A nanobody against a bacterial HxlR-type helix-turn-helix protein

The starting design was a nanobody that sat with all three CDR loops against a largely helical face of its target, a bacterial HTH hxlR-type domain-containing protein. Every structure and binding outcome described here came from computation, with no experimental measurement behind it.

Target: MAVFDLLGRKWNMRILWELHKTSLSFRALQQSCDGMSPSVLNTRIKQLTDAKLVISSPEGYKLTALGTSLMETLDPLRDWSAQWKEQLSK

Starting nanobody: QVQLQESGGGLVQAGGSLRLSCAASGTIFGILISGWYRQAPGKEREFVAAILNNKPTLYADSVKGRFTISRDNAKNTVYLQMNSLKPEDTAVYYCAVLQFLLASGDAETYWGQGTQVTVSS

A model of the two together, with the target as the first chain:
């Protein structure tokens, strides 16, 4: 599966980004994602779990080592800030 | 949102080379992954190559060793150097980016309109 197909689906990057900050219960993840419906969240969690990026634990959902490595590699806020700073200097 | 313009396609003999370019304009902030897909007639769009913002690269097995993806950050342009071309490489090639949207914390994939590559035997 190409990375664009997974990460470009609505909510998938948002879920990964929220779980990169801290583990969250199903309800807490819903709340962090603007109150996403349980059906949609279940579908997204299944996709991310099947991709081995997310795992369930007693403390809630969290990133796997692979998921953590992906988010550290992408580093969305650092990349965004670097590109913005470059544009301001032009 | 980001706007993508491909160029560099055309007709080439088997064994030849082409270099595709994908220029990004508009809102270019937050591009995490840039890449290329291709679609041959009657087939599904398939992954070709990608380059991450930290410059790791990924390739489909069918193109490894023949194709090279690279990025020029000063020009906001991604390139696909295609060497040792085969008739099987004939397709419309699409540039794609995954763009992080800071306001929502989500990401979206944006596509160019495509450029035709035809490899004659």
């Amino acid at each position: 599966m190409a990375v664009f197909d997974l990460l470009g689906r609505k909510w998938n990057m948002r879920i990964l980004w929220e779980l990169h900050k801290t583990s969250l219960s199903f309800r807490a993840l819903q709340q962090s994602c603007d109150g996403m419906s349980p059906s949609v969240l279940n579908t997204r969690i299944k996709q991310l779990t099947d991709a081995k990026l997310v795992i369930s634990s007693p403390e809630g959902y969290k990133l796997t080592a692979l998921g953590t490595s992906l988010m550290e590699t992408l580093d969305p806020l650092r990349d965004w800030s670097a590109q913005w700073k470059e544009q301001l200097s032009k | 949102q980001v706007q993508l313009q491909e160029s560099g396609g055309g007709l080439v003999q088997a064994g030849g080379s082409l270099r595709l370019s994908c220029a990004a304009s508009g809102t270019i902030f937050g591009i995490l992954i840039s890449g290329w897909y291709r679609q041959a007639p009657g087939k599904e769009r398939e992954f070709v190559a990608a380059i991450l913002n930290n410059k790791p690269t990924l390739y489909a097995d069918s193109v490894k060793g023949r194709f090279t993806i690279s990025r020029d950050n000063a020009k906001n342009t991604v390139y696909l150097q295609m060497n040792s071309l085969k008739p099987e490489d004939t397709a419309v090639y699409y540039c794609a980016v995954l763009q992080f949207l800071l306001a929502s914390g989500d990401a979206e994939t944006y596509w160019g309109q495509g450029t035709q590559v035809t490899v004659s035997s």

Numbering runs sequentially along each chain rather than by an antibody scheme. The nanobody's I33, Y37, A96 and L98 gathered around target F4, while its L32, L52 and N53 lay against target L74. CDR3 placed F100 against target M13, W17 and P76, and made hydrogen bonds to target R14 through S104 and D106. In CDR1, F29 rested on target Q83 and Q87.

Trial 1 combined P56V, Q99K and S104T and was predicted to bind worse than the start. Binder position 56 lost its contact with target T73, T104 only grazed target R14 where the serine's backbone had made a hydrogen bond, and position 99 had no lasting contact either way. The whole pose shifted, making the cause hard to assign.

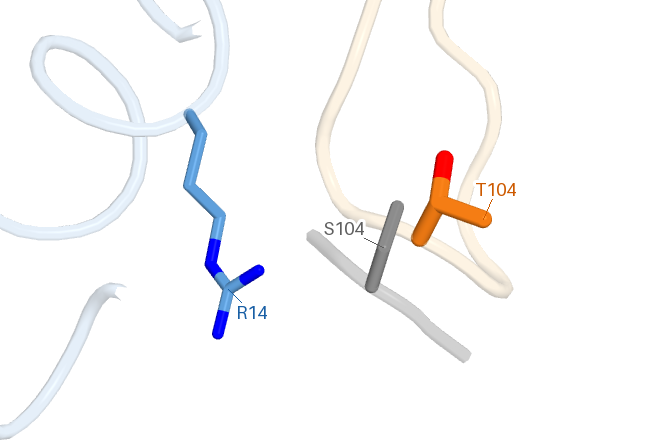
S104T beside target R14, with the old side chain in gray, the new one in orange and the target in blue. These views use one predicted model apiece and draw its polar contacts as dashes; some don't hold up in repeat predictions, and the text doesn't count them.

Trial 2, I33L with S34Y, left predicted binding about the same. The leucine kept target V3 and F4 but lost L74, and the tyrosine, for all its bulk, only brushed target F4. Gains and losses nearby seem to have cancelled, and the start remained the working design.

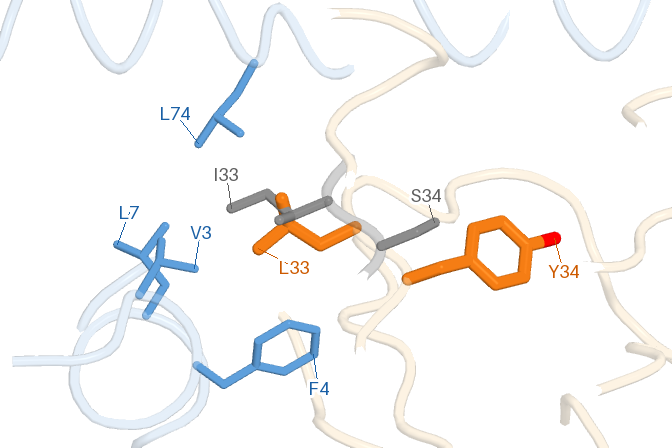
I33L and S34Y with target V3, F4, L7 and L74.

In trial 3, G105W and D106L were predicted to impair binding severely. The glycine had lain close to target M13, R14 and W17, and the aspartate had hydrogen-bonded to the backbone of target W11 and R14. No reliable pose emerged. Tryptophan may not fit there, and a leucine side chain cannot make hydrogen bonds.

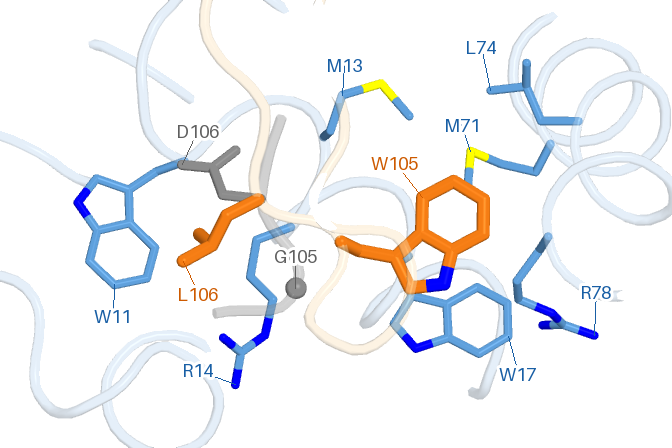
G105W and D106L with target residues including W11, M13, R14 and W17.

Trial 4 paired L32I with T109E and was predicted to bind far worse. Binder L32 had rested on target L74 and P76, with T109 at the edge of target F4 and G8. The variant could not be placed with confidence, so I can only suspect the altered branching at 32 or the new charge beside a hydrophobic patch.

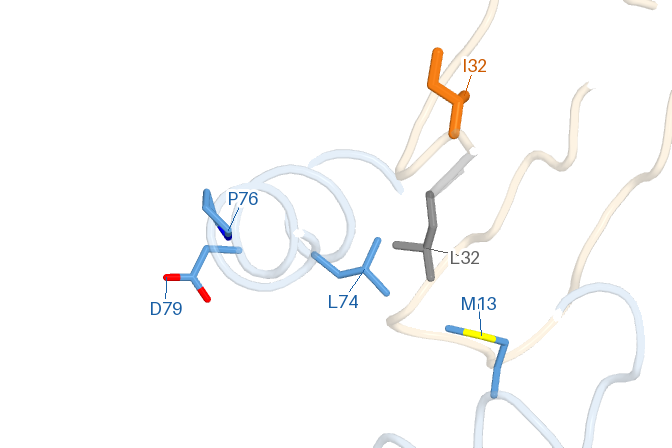
L32I with target M13, L74, P76 and D79.

Trial 5 introduced I31P, L98N and G105V, which were predicted to impair binding greatly. Again the pose was uncertain. Asparagine put a polar amide where leucine had covered target F4 and L7, a plausible cost, although proline in CDR1 or valine in place of the CDR3 glycine could also have distorted a loop.

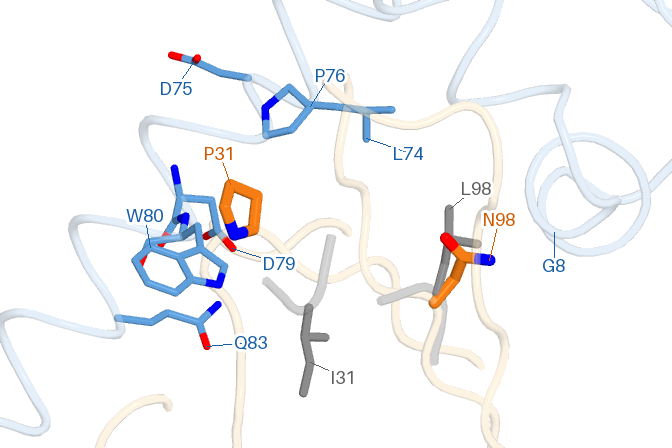
I31P and L98N, laid onto the earlier design's pose, with target residues including G8, L74, P76 and D79.

With F100V and D106Q, trial 6 was predicted to bind much worse, and the start was kept. No dependable pose was found. Valine probably could not span target M13, W17 and P76 as the aromatic ring had, and the longer, neutral glutamine may have been a poor match for the target backbone at W11 and R14.

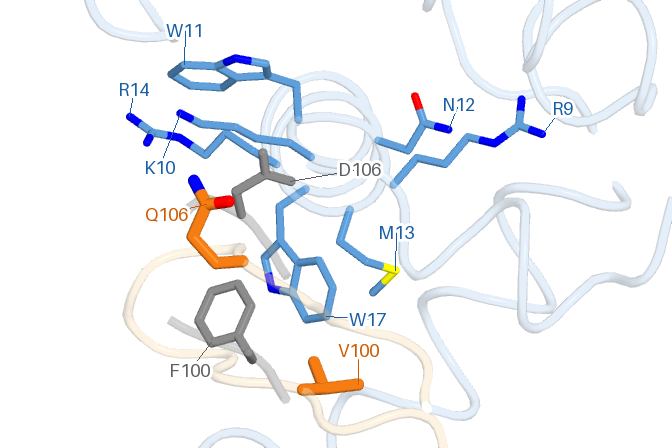
F100V and D106Q with target residues including K10, W11, M13, R14 and W17.

Trial 7 brought together P56V, L102V and T109V and was predicted to bind better, becoming the working design. Binder L102 had engaged only target W80, whereas the shorter valine nestled among target W17, P76, L77, W80 and Q83, with a hydrogen bond from its backbone to that glutamine. V109 settled against target F4 and G8, plausibly because a methyl suits that surface better than threonine's hydroxyl. V56 simply kept the contact with target T73. The contacts point to the CDR3 mutations, though neither was tested alone.

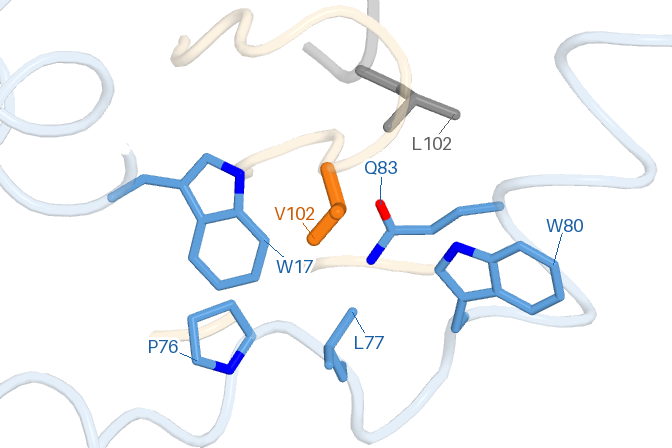
L102V with target W17, P76, L77, W80 and Q83.

In trial 8, N53D and the reversion V109T were predicted to impair binding sharply. In the working design, N53 hydrogen-bonded to target R78 and to the backbone of target T73 and L74. Aspartate made only a salt bridge to that arginine, perhaps because it lacks the amide needed to donate to backbone carbonyls. The restored threonine kept target F4 but lost G8.

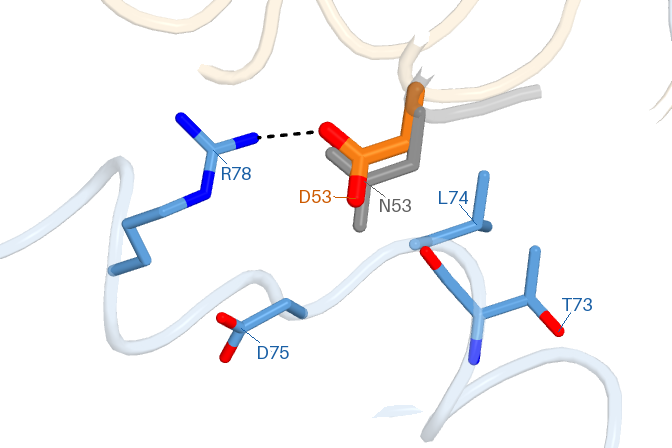
N53D with target T73, L74, D75 and R78.

Trial 9, G35P with Q99K, was predicted to improve binding, and both mutations were carried forward. The proline ring pressed against target F4, which glycine had hardly reached, and the nanobody's W111 joined in around the same phenylalanine. K99 still had no stable partner on the target. Filling a small gap beside the ring is the likelier explanation, but an indirect effect of the lysine cannot be excluded.

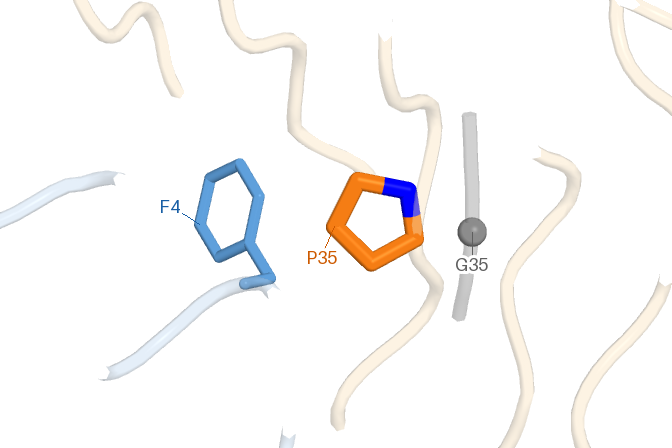
G35P beside target F4.

Trial 10 tried P35L and S104N and was predicted to bind far worse. The leucine still touched target F4, and the N104 backbone gained a hydrogen bond to target R14, so the local contacts do not explain the drop. Elsewhere, binder I33 lost target L7 and binder Y37 lost its packing against target D5, suggesting that the larger side chain at 35 displaced its neighbours.

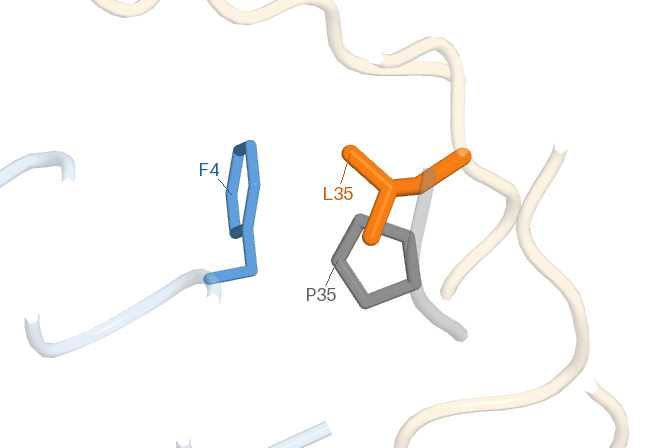
P35L beside target F4.

Trial 11 made the reversions P35G and V102L, which were predicted to impair binding heavily. Glycine left target F4 almost untouched, and leucine kept target W17 and L77 but lost P76. The pose shifted, and the CDR1 backbone gave up hydrogen bonds to target D79 and R78. Proline and valine may therefore have helped to seat the whole nanobody.

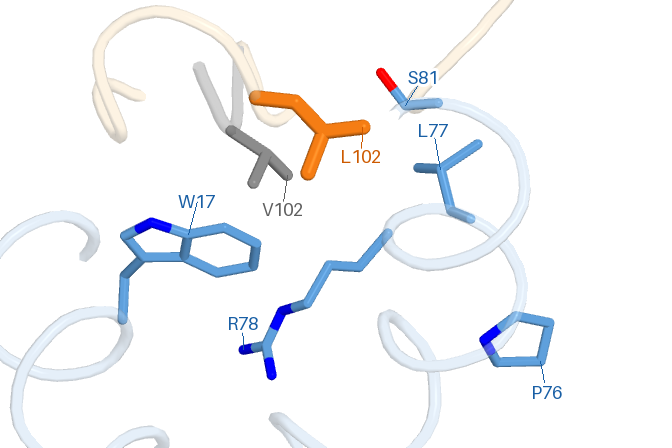
V102L with target W17, P76, L77, R78 and S81.

With F29S and S104T, trial 12 was predicted to bind better and became the working design. The phenylalanine had lain across target D79, A82, Q83 and E86, a mostly polar stretch. Serine kept the alanine contact and hydrogen-bonded to target E86 and, through its backbone, to target Q83, which suggests that a small polar residue suits this edge. The T104 backbone bonded to target R14, which the serine there had only skimmed. All the mutations of trial 1 had now been adopted in other company, so their effects may depend on context, or their partners may have carried them.

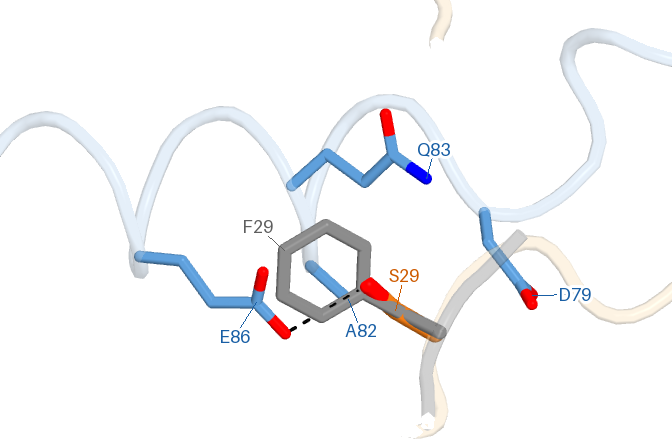
F29S with target D79, A82, Q83 and E86.

Trial 13 combined T27I, L32M and T104S and was predicted to bind much worse. Binder T27 had touched target E86, L32 had covered target L74 and P76, and the T104 backbone had held target R14. Without a trustworthy pose the cause stayed open, though a greasy isoleucine beside glutamate and a more flexible methionine at 32 are both candidates.

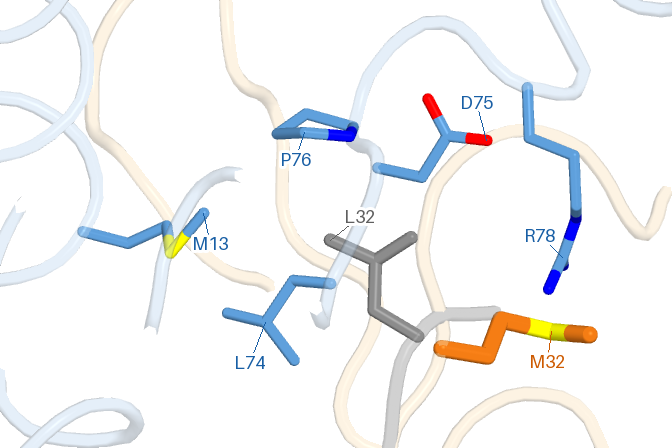
L32M, laid onto the earlier design's pose, with target M13, L74, D75, P76 and R78.

In trial 14, L52S and V102I were predicted to impair binding greatly. Serine gave up the leucine's hydrophobic contact with target L74 and scarcely reached target T73. Isoleucine kept target L77 and W80 and the backbone hydrogen bond to target Q83, but no longer packed against that glutamine. The loss at 52 looks more serious, although the extra carbon at 102 may have contributed.

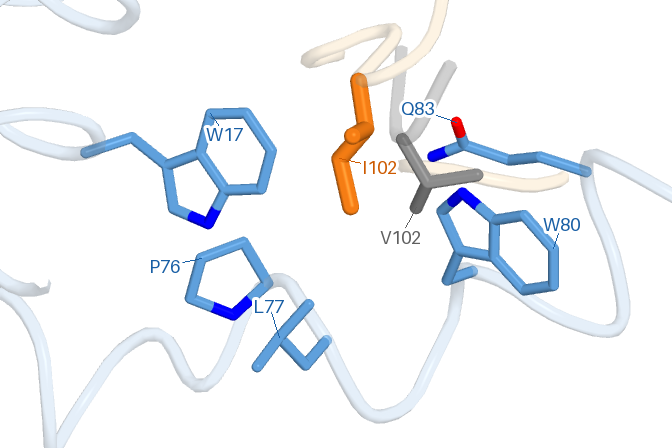
V102I with target W17, P76, L77, W80 and Q83.

Trial 15, L32W with T104Q, was predicted to bind far worse. The variant had no convincing placement. An indole may be too large for the space that leucine occupied against target L74 and P76, and glutamine may have changed how the CDR3 backbone faced target R14.

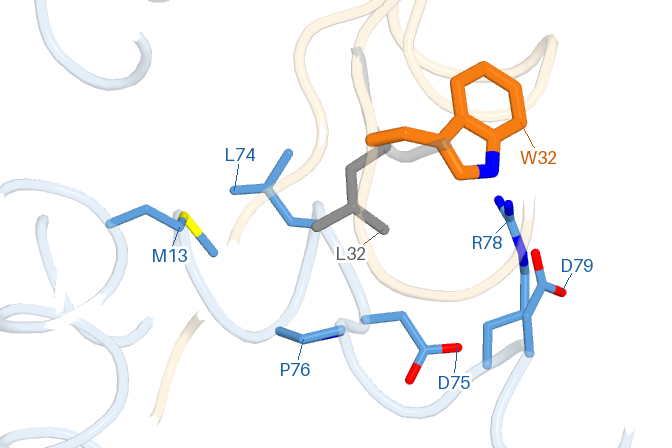
L32W, laid onto the earlier design's pose, with target residues including M13, L74 and P76.

Trial 16 introduced I31G and G105N and was predicted to impair binding severely. The I31 backbone had hydrogen-bonded to target R78, while G105 sat close to target M13, R14 and W17. The new pose was unreliable, but glycine could have loosened CDR1, and position 105 may have little room for any side chain.

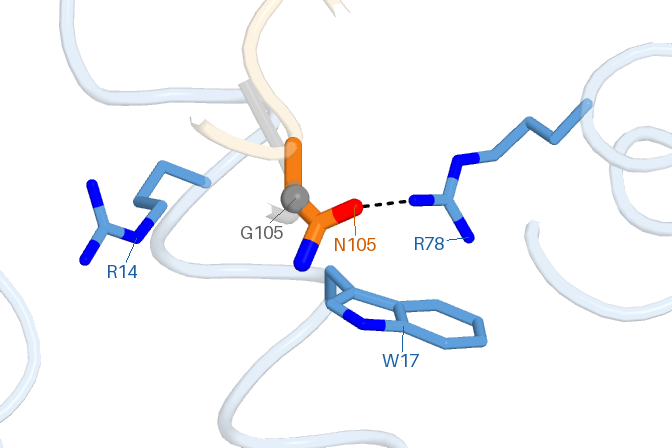
G105N with target R14, W17 and R78.

With N53Q and T104E, trial 17 was predicted to bind much worse. Glutamine preserved the asparagine's contacts and added a hydrogen bond to the backbone of target L74, so its own contacts do not account for the result. E104 lost the backbone bond to target R14 and formed no salt bridge in return. Binder I31, L32 and V56 also lost contacts, hinting at a wider disturbance.

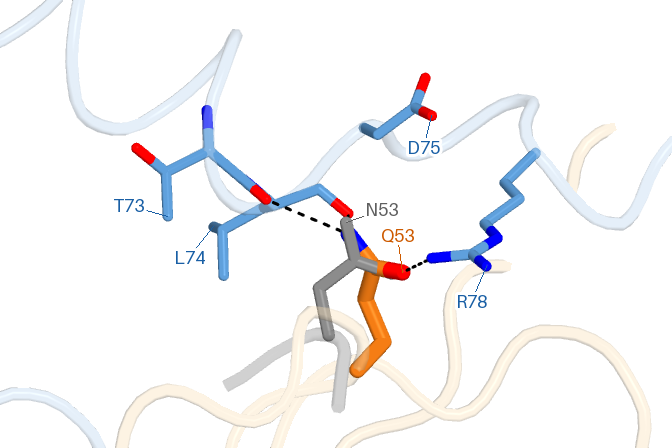
N53Q with target T73, L74, D75 and R78.

The best design overall was that of trial 12, which was predicted to bind far better than the start. It carried F29S, G35P, P56V, Q99K, L102V, S104T and T109V.

Final nanobody: QVQLQESGGGLVQAGGSLRLSCAASGTISGILISPWYRQAPGKEREFVAAILNNKVTLYADSVKGRFTISRDNAKNTVYLQMNSLKPEDTAVYYCAVLKFLVATGDAEVYWGQGTQVTVSS

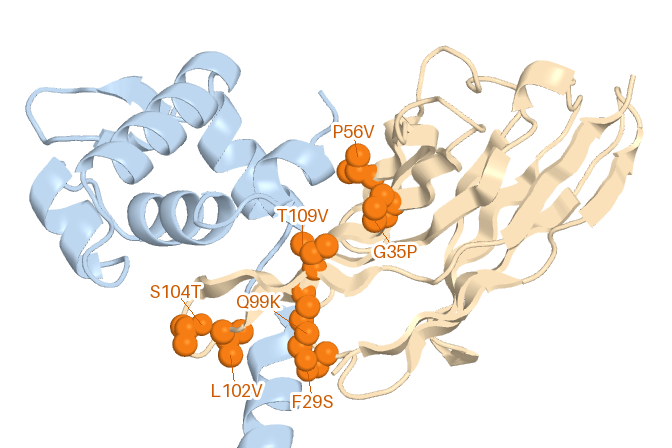
The whole final complex, with the target in pale blue, the nanobody in pale orange and the side chains that differ from the start as orange spheres.

The predictions favored a binder that enclosed target F4 in closely fitted, largely hydrophobic side chains, here I33, P35, Y37, A96, L98, V109 and W111. They also favored binder leucines at 32 and 52 against target L74, an aromatic ring at 100 across target M13, W17 and P76, and a compact valine at 102 beside target L77 and W80. Around these patches the preferred contacts were hydrogen bonds: from a small polar residue at 29 to target Q83 and E86, from asparagine at 53 to the target's T73 backbone and R78, and from CDR3 to target R14, which also formed a salt bridge with binder D106.

Because mutations always came in groups, the warnings are inferences. The predictions argued against replacing binder L32, N53, G105 or D106, against going larger than proline at 35 or valine at 102, and against polar side chains at 52, 98 or 109. Variants that put a new acidic residue beside a target arginine were also predicted to bind far worse, so on this surface close fit and preserved backbone hydrogen bonds appeared to matter more than added bulk or charge.